# Mutating a minibinder against a TlpA family reductase

The target was a TlpA family protein disulfide reductase from the Parcubacteria group.

Target sequence: MRRESTITLIIFGVILLAGAWYTWYVTTLKYTEAPAVSPAVNALTVAEGERSFTDLSGNQLSLTSHAGKVLIVNSWASWSPDSTRELKTLALLAQKYANKGVFVIAINRAEPGIVAKRFLDTIGIAEDVQLVLDPSDHYYRSIGGYTMPETVFYGVSGEITHQQHGALSLEQMVAYTESALLVAP

Starting binder sequence: DEEEKRLRLESRLKMMATDQKMLEFMERLYREAKAAGASDEEIEEIRKAIELSEKNLAEVMEDYRKILAQ

Predicted starting complex, target first:
């Protein structure tokens, strides 16, 4: 066997072993089997994890501190073509449900705070939506997001009542909000 | 099983596409911020965002390979 062929076989073997080790690592140490989907409290707690979010003024916000309210949590990024329309639609939703047991949060996906703030200033978002930063991108990862935007509707007990992949019209947001309000604890 | 596996693979492909768009945006932002003479602090925050985007993309790619092997 030529020296080059032997080296090629050794390299191929190392790649296979590295793949096997990584597979084993992911399956055993990372413990990637998501917890069995369990009652509503776990869904919201898993999504938040051990981190709080930071609003644009630097104040901390916790999703779980809104127990007893319907939560509407949107994930957005300034590069997404739908962000302007979606954020404005969320503001209308928040105004419609002001003081009606609904809390609307828009989480920026891992953009630097100055980038997110500059975008929001450009489009002029109403104050009724709670705008927060997630520099670690933890929330979006925890909900298994794969579209931009993503919106999750939580019932009063923290259960997910709907997750929308992609943009929503105001009519759709209202429908899902009303459904979440009807779910008894 | 085969349907569930196919759906999981499709989900990961979409996640990779979304993560790739985020990475491309941050890389462009980095170049533009440097050219505009942005502060060292802003440049470092963008660099950290690039690093996170690279990590996230790599994790999704590996998860995709894991699902294929099942």
């Amino acid at each position: 066997m030529r020296r080059e062929s032997t080296i090629t076989l050794i390299i191929f073997g190392v790649i296979l072993l590295a793949g096997a080790w990584y597979t084993w690592y992911v399956t055993t140490l990372k413990y990637t089997e998501a917890p069995a989907v369990s009652p509503a409290v776990n869904a919201l707690t898993v999504a938040e994890g051990e981190r709080s979010f930071t609003d644009l003024s630097g104040n901390q916000l916790s999703l779980t501190s809104h127990a007893g309210k319907v939560l509407i949590v949107n994930s957005w990024a300034s590069w997404s073509p739908d962000s302007t329309r979606e954020l404005k639609t969320l503001a209308l939703l928040a105004q419609k449900y002001a003081n009606k047991g609904v809390f609307v949060i828009a989480i920026n996906r891992a953009e630097p705070g100055i980038v997110a703030k500059r975008f929001l200033d450009t489009i002029g978002i109403a104050e009724d939506v709670q705008l927060v930063l997630d520099p670690s991108d933890h929330y979006y990862r925890s909900i298994g997001g794969y579209t931009m935007p993503e919106t999750v509707f939580y019932g009063v007990s923290g259960e997910i009542t709907h997750q929308q992949h992609g943009a929503l019209s105001l009519e759709q947001m209202v429908a899902y909000t009303e459904s979440a309000l009807l779910v008894a604890p | 099983d085969e349907e569930e596996k196919r759906l999981r693979l499709e989900s990961r492909l979409k996640m990779m596409a979304t993560d790739q768009k985020m990475l491309e945006f941050m890389e462009r932002l980095y170049r533009e911020a440097k050219a505009a003479g942005a502060s060292d602090e802003e440049i470092e925050e963008i660099r950290k965002a690039i690093e996170l985007s690279e990590k996230n993309l790599a994790e999704v790619m590996e998860d995709y390979r894991k699902i294929l092997a099942q």

All structures and outcomes described here were computed, not measured experimentally.

## 1. E42->I

With E42->I in the binder's second helix, predicted affinity fell sharply. The glutamate had rested against the target's I114 and formed a salt bridge with its R118. Isoleucine cannot pair with arginine, which may explain the loss, although the mutant could not be placed reliably. The starting design remained the running best.

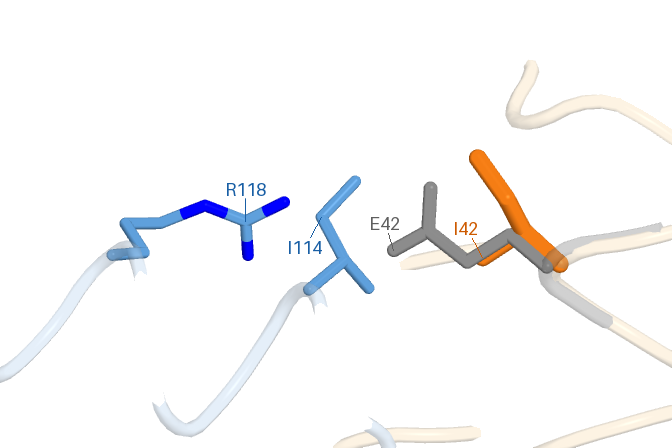
E42->I overlaid on the earlier pose near I114 and R118, with the old side chain gray, the new one orange and target residues blue. Only one of the repeated predictions is pictured each time, with dashes for its possible hydrogen bonds; only those that persist from model to model count as bonds in the text.

## 2. M26->L

M26->L, in the first helix, was predicted to be advantageous and became the running best. Methionine had touched the target's E111 and P112. Leucine kept only P112, while the binder's M22 picked up E111. The shorter, branched side chain may have fitted this loop more neatly.

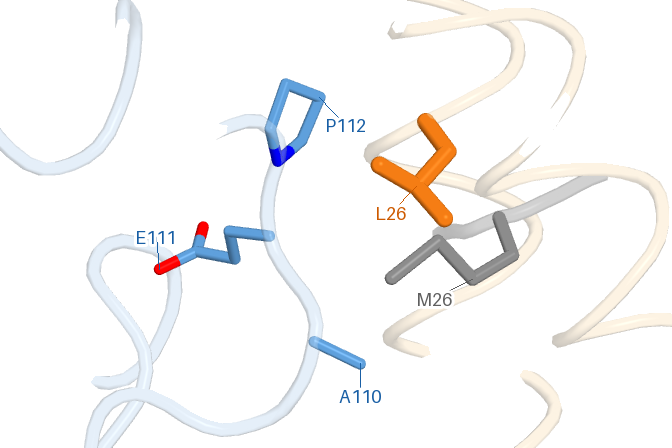
M26->L beside the target's A110, E111 and P112.

## 3. M15->Y, L26->M, A49->Y

Combining M15->Y, L26->M and A49->Y scored far below the running best. Y15 left the target's Y146 for its D137, Y140 and R141, and Y49 spread beyond P112 to A110, E111 and P135. The binder shifted, losing its D19 salt bridge to the target's R109 and its T18 contacts with W79 and the Y146 backbone. The added bulk probably displaced it, though the earlier leucine gain was also undone.

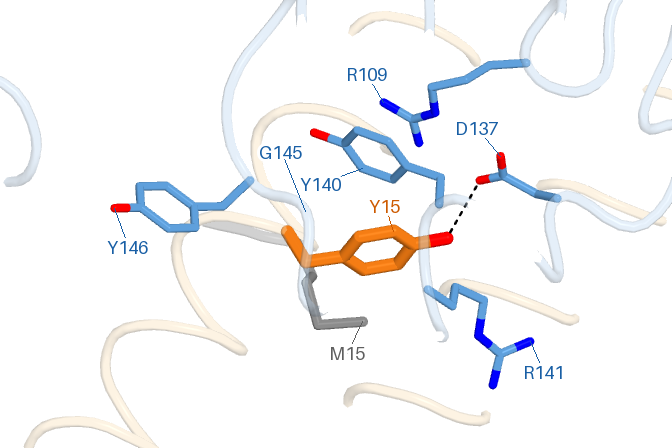
M15->Y near the target's D137, Y140, R141 and Y146, with the old binder overlaid on the new pose.

## 4. D19->E, F25->M, L29->A

Computed binding went down with D19->E, F25->M and L29->A, all in the first helix. D19 had paired with the target's R109 and R141, whereas the longer glutamate kept only R109 and approached the like-charged D137. M25 retained the target's W79 and added E111 and V115, but A29 nearly lost V115. Poorer charge pairing and reduced hydrophobic contact could both have contributed.

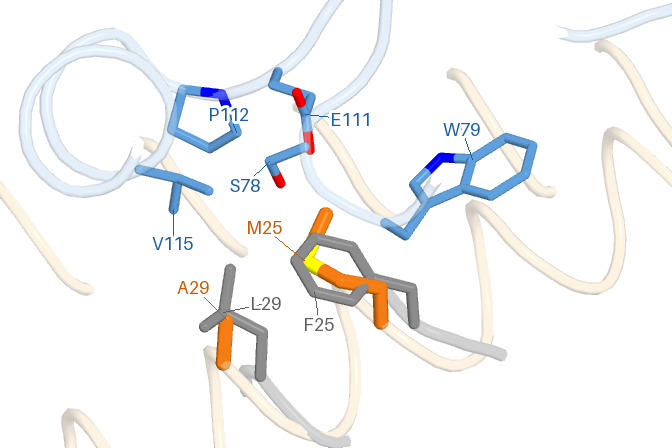
F25->M and L29->A near the target's W79, E111 and V115.

## 5. L26->M, L52->Y

The pair L26->M and L52->Y was expected to reduce affinity greatly. M26 regained the target's E111, and Y52, in the second helix, added P135 to the leucine's S136 contact. Meanwhile the binder's T18 lost the target's W79 and Y146 backbone. The ring may have disturbed the fit, compounding the reversal at position 26.

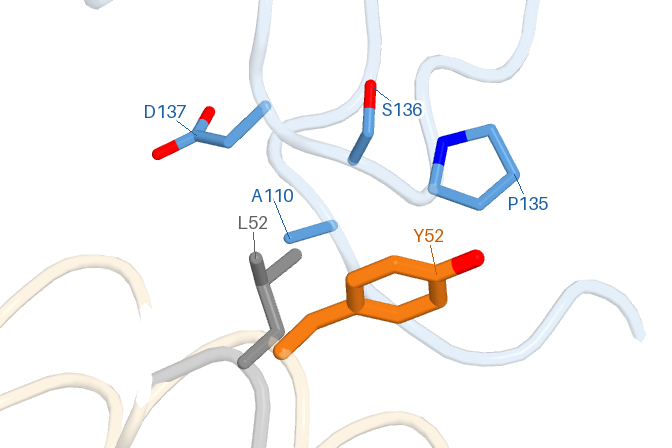
L52->Y beside the target's P135 and S136.

## 6. M22->H, M61->K

Predicted affinity rose with M22->H and M61->K, and both were carried forward. Like methionine, H22 lay against the target's W79 and R109. It gave up E111 but formed hydrogen bonds to W79 and the A110 backbone, while the binder's T18 gained packing against the target's Y146. Position 61 had no lasting contact either way, so the polar ring was the likelier cause, though it was not tested alone.

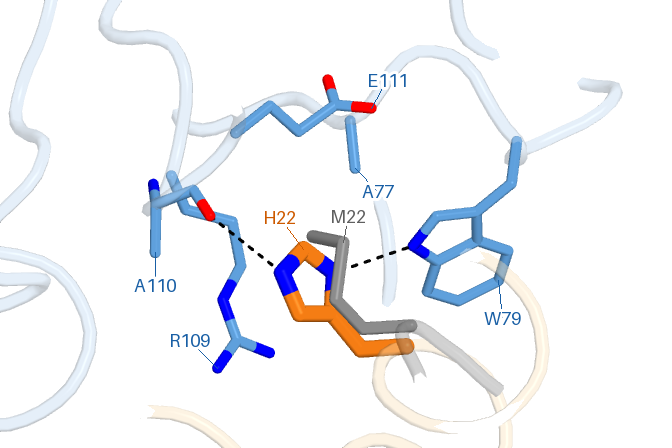
M22->H among the target's W79, R109, A110 and E111.

## 7. T18->L, E45->Y

Together, T18->L and E45->Y were predicted to be severely damaging. L18 touched the target's W79, Y146 and T147 but could not make threonine's hydrogen bond to the Y146 backbone. Y45, like glutamate, met the target's P112. The binder's M15, H22 and E42 each lost a contact, suggesting that one or both larger side chains disrupted the packing.

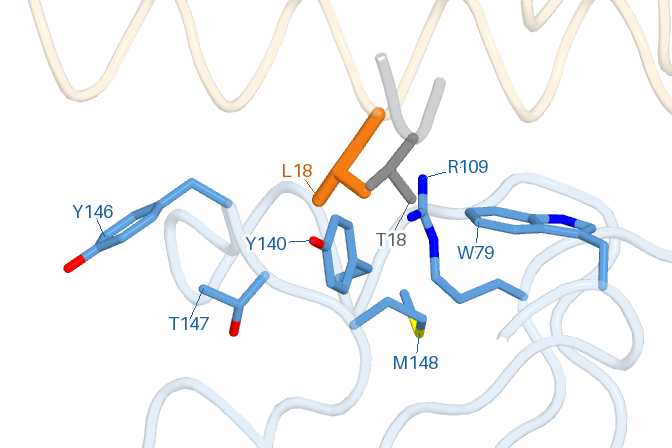
T18->L near the target's W79, Y146 and T147.

## 8. R8->K

R8->K scored level with the running best and was not kept. Neither side chain at this first-helix position engaged the target consistently, and the positive charge was preserved.

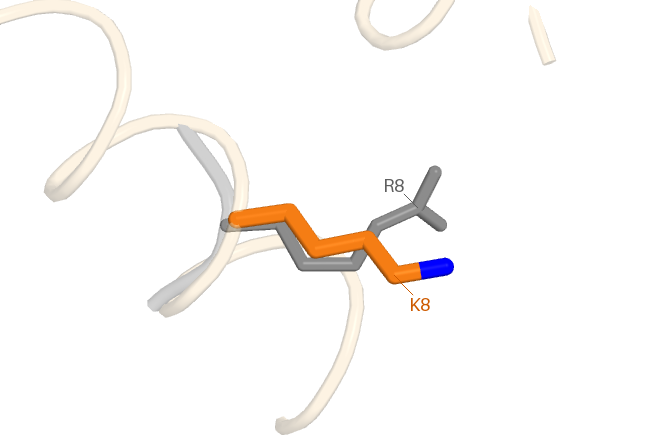
R8->K, with the old binder overlaid on the new pose and no target residue near enough to draw.

## 9. S11->I, E45->D, R65->E

S11->I, E45->D and R65->E were expected to enhance affinity and gave a new running best. Serine had only grazed the target's Y146, whereas isoleucine packed against it. D45 kept the contact with the target's P112, and position 65 stayed clear of the interface. Covering the tyrosine ring with a hydrophobic group was a plausible explanation, but the mutations were not separated.

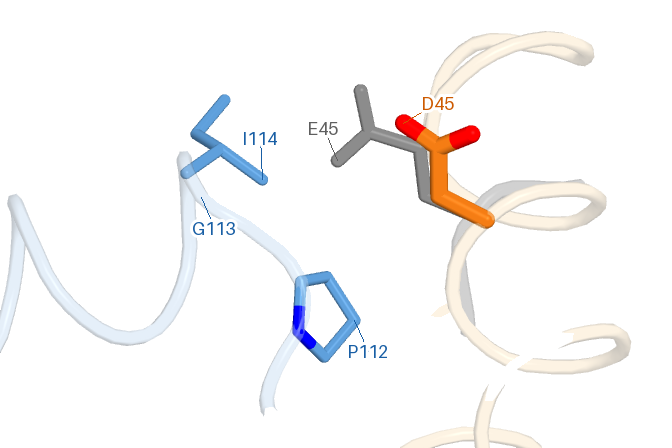
E45->D beside the target's P112, G113 and I114.

## 10. E4->D, D19->W, L29->Y

Computed binding went down steeply with E4->D, D19->W and L29->Y. W19 leaned on the target's A110 and D137, abandoning the salt bridges to R109 and R141. Y29 kept the target's V115 and hydrogen-bonded to R118, while position 4 remained out of contact. The binder's N56 and E59 made new polar contacts with the target's R141, but these apparently could not replace the aspartate.

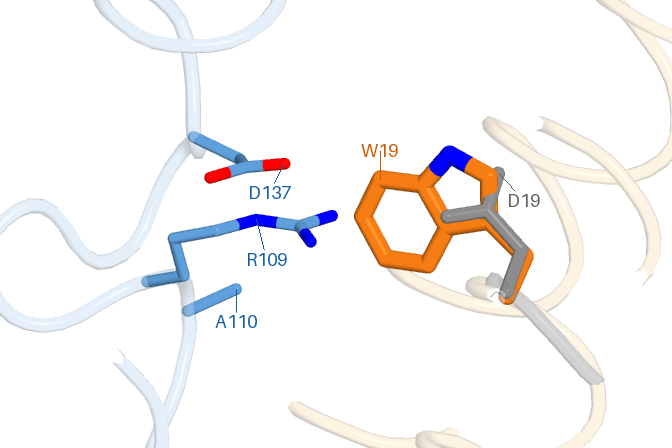
D19->W near the target's R109, A110 and D137, with the old binder overlaid on the new pose.

## 11. K14->E, D19->K, N56->D

The design carrying K14->E, D19->K and N56->D scored far below the running best. It adopted a different pose, with none of these positions reliably touching the target. K14 had lain against the target's Y146, and N56 had hydrogen-bonded to D137 and touched R141. Lysine at 19 would be expected to repel the target's arginines, and aspartate at 56 its D137.

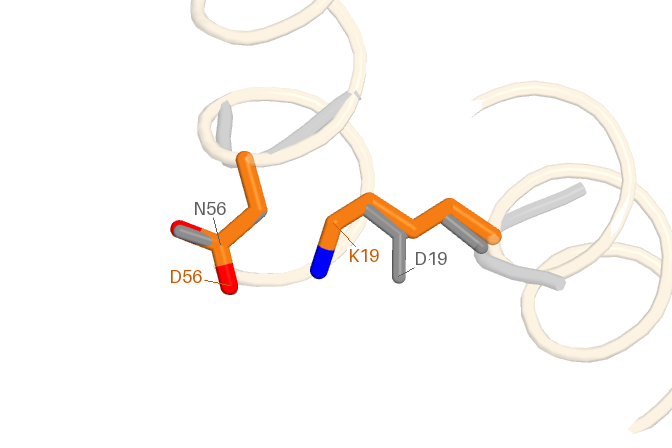
D19->K and N56->D, with the old binder overlaid on the new pose and no target residue near enough to draw.

## 12. E4->L, L26->V, E42->D

Predicted affinity fell with E4->L, L26->V and E42->D. The pose shifted, and D42 lost the salt bridge to the target's R118 while only brushing I114, probably because aspartate was too short. V26 lost leucine's by now faint contact with the target's A110 and P112. Position 4 again made no lasting contact.

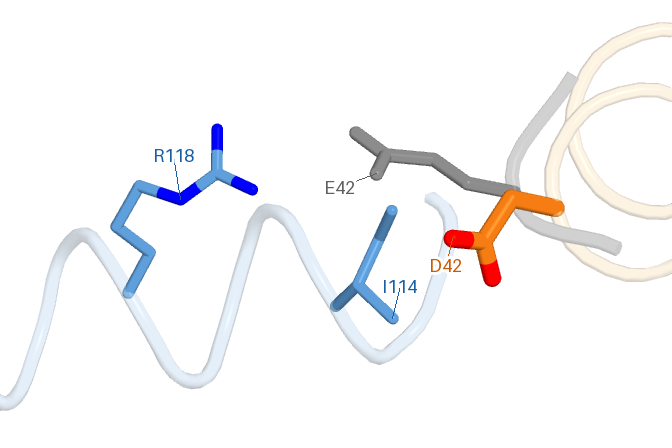
E42->D near the target's I114 and R118.

## 13. R8->Q, L29->H

R8->Q with L29->H was predicted to be tolerated, leaving the running best unchanged. Position 8 stayed off the interface, and histidine took over leucine's contact with the target's V115. That site seemed to accept a more polar side chain of similar bulk.

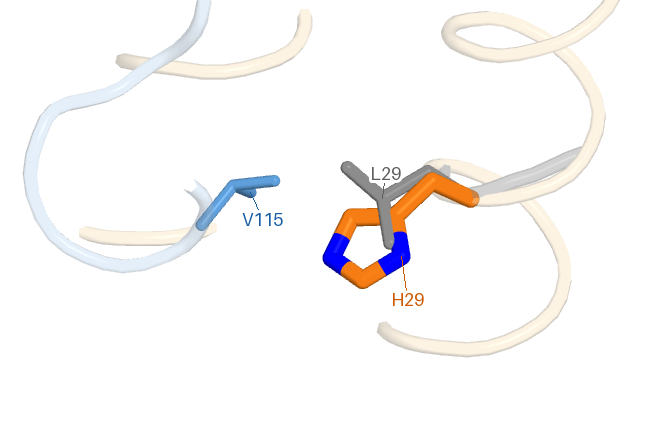
L29->H beside the target's V115, with the old binder overlaid on the new pose.

## 14. K21->E

Computed binding held steady with K21->E, which was not retained. Both first-helix side chains lay against the target's W79, suggesting that their aliphatic stems mattered more than their charge.

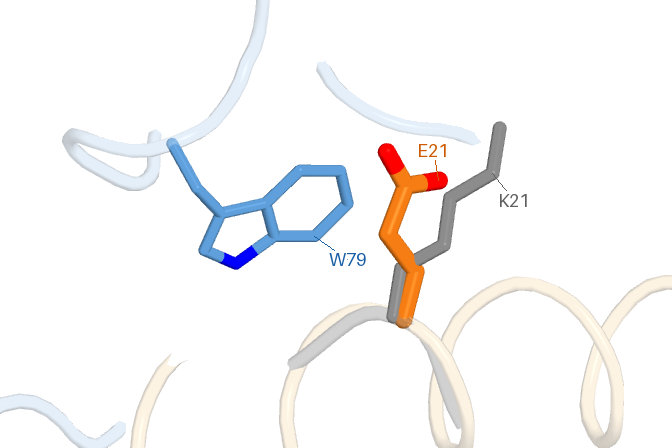
K21->E beside the target's W79.

## 15. M15->L, T18->V

M15->L and T18->V together scored about the same as the running best and were not adopted. L15 kept the target's Y146 but lost G144. V18 kept the target's W79 and traded the Y146 backbone hydrogen bond for contact with T147, while the binder's F25 gained the target's E111. That bond was thus dispensable here, and size may have mattered more, since valine closely matches threonine in shape.

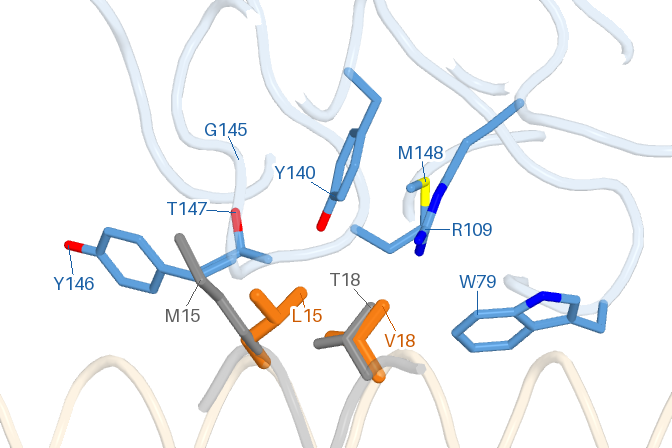
T18->V and M15->L near the target's W79, Y146 and T147.

## 16. L52->E

L52->E was predicted to be damaging and was dropped. Glutamate still touched the target's S136, but brought negative charge to the loop bearing D137. The binder's N56 lost its hydrogen bond to that aspartate, and its D19 now lay close to the same charge. Its H22 also switched backbone partners, from the target's A110 to R109. Local repulsion was a reasonable explanation.

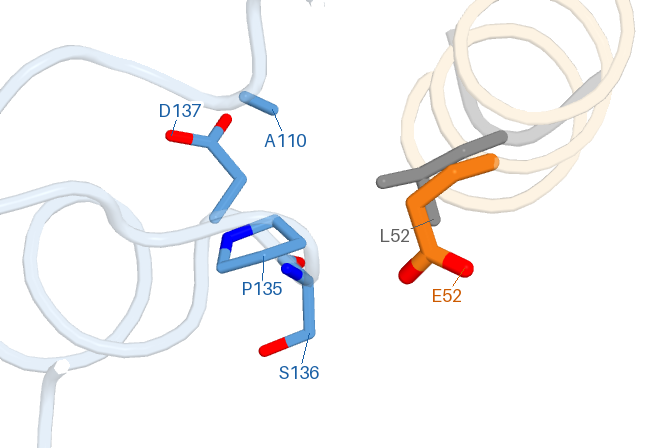
L52->E near the target's S136 and D137.

## What the predictions favor

Design 9 was the best overall, combining S11->I, M22->H, M26->L, E45->D, M61->K and R65->E. It scored far above the start, with a confidently predicted interface.

Final binder sequence: DEEEKRLRLEIRLKMMATDQKHLEFLERLYREAKAAGASDEEIEDIRKAIELSEKNLAEVKEDYEKILAQ

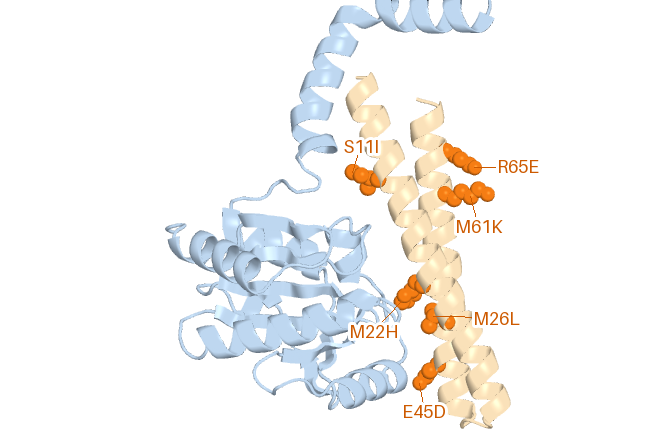
The final complex, with the target pale blue, the binder pale orange and side chains that differ from the start as orange spheres.

The predictions favored acids of the right length facing the target's arginines: aspartate at binder position 19 for R109 and R141, and glutamate at 42 for R118. Around the target's W79, they favored histidine at 22 and a small branched residue at 18, supported by F25 and a long side chain of either charge at 21.

The target's Y146 was best covered by the binder's I11, K14 and methionine or leucine at 15. Leucine was preferred at 26 and 52, and leucine or histidine served at 29. The binder's compact D45 and A49 sat against the target's P112, and its neutral N56 bonded to the target's D137.

The changes to avoid were replacing D19 or E42 and placing an acid at 52. Tyrosine at 15, 45, 49 or 52 and leucine at 18 also looked unfavorable, although each was tested only alongside other mutations.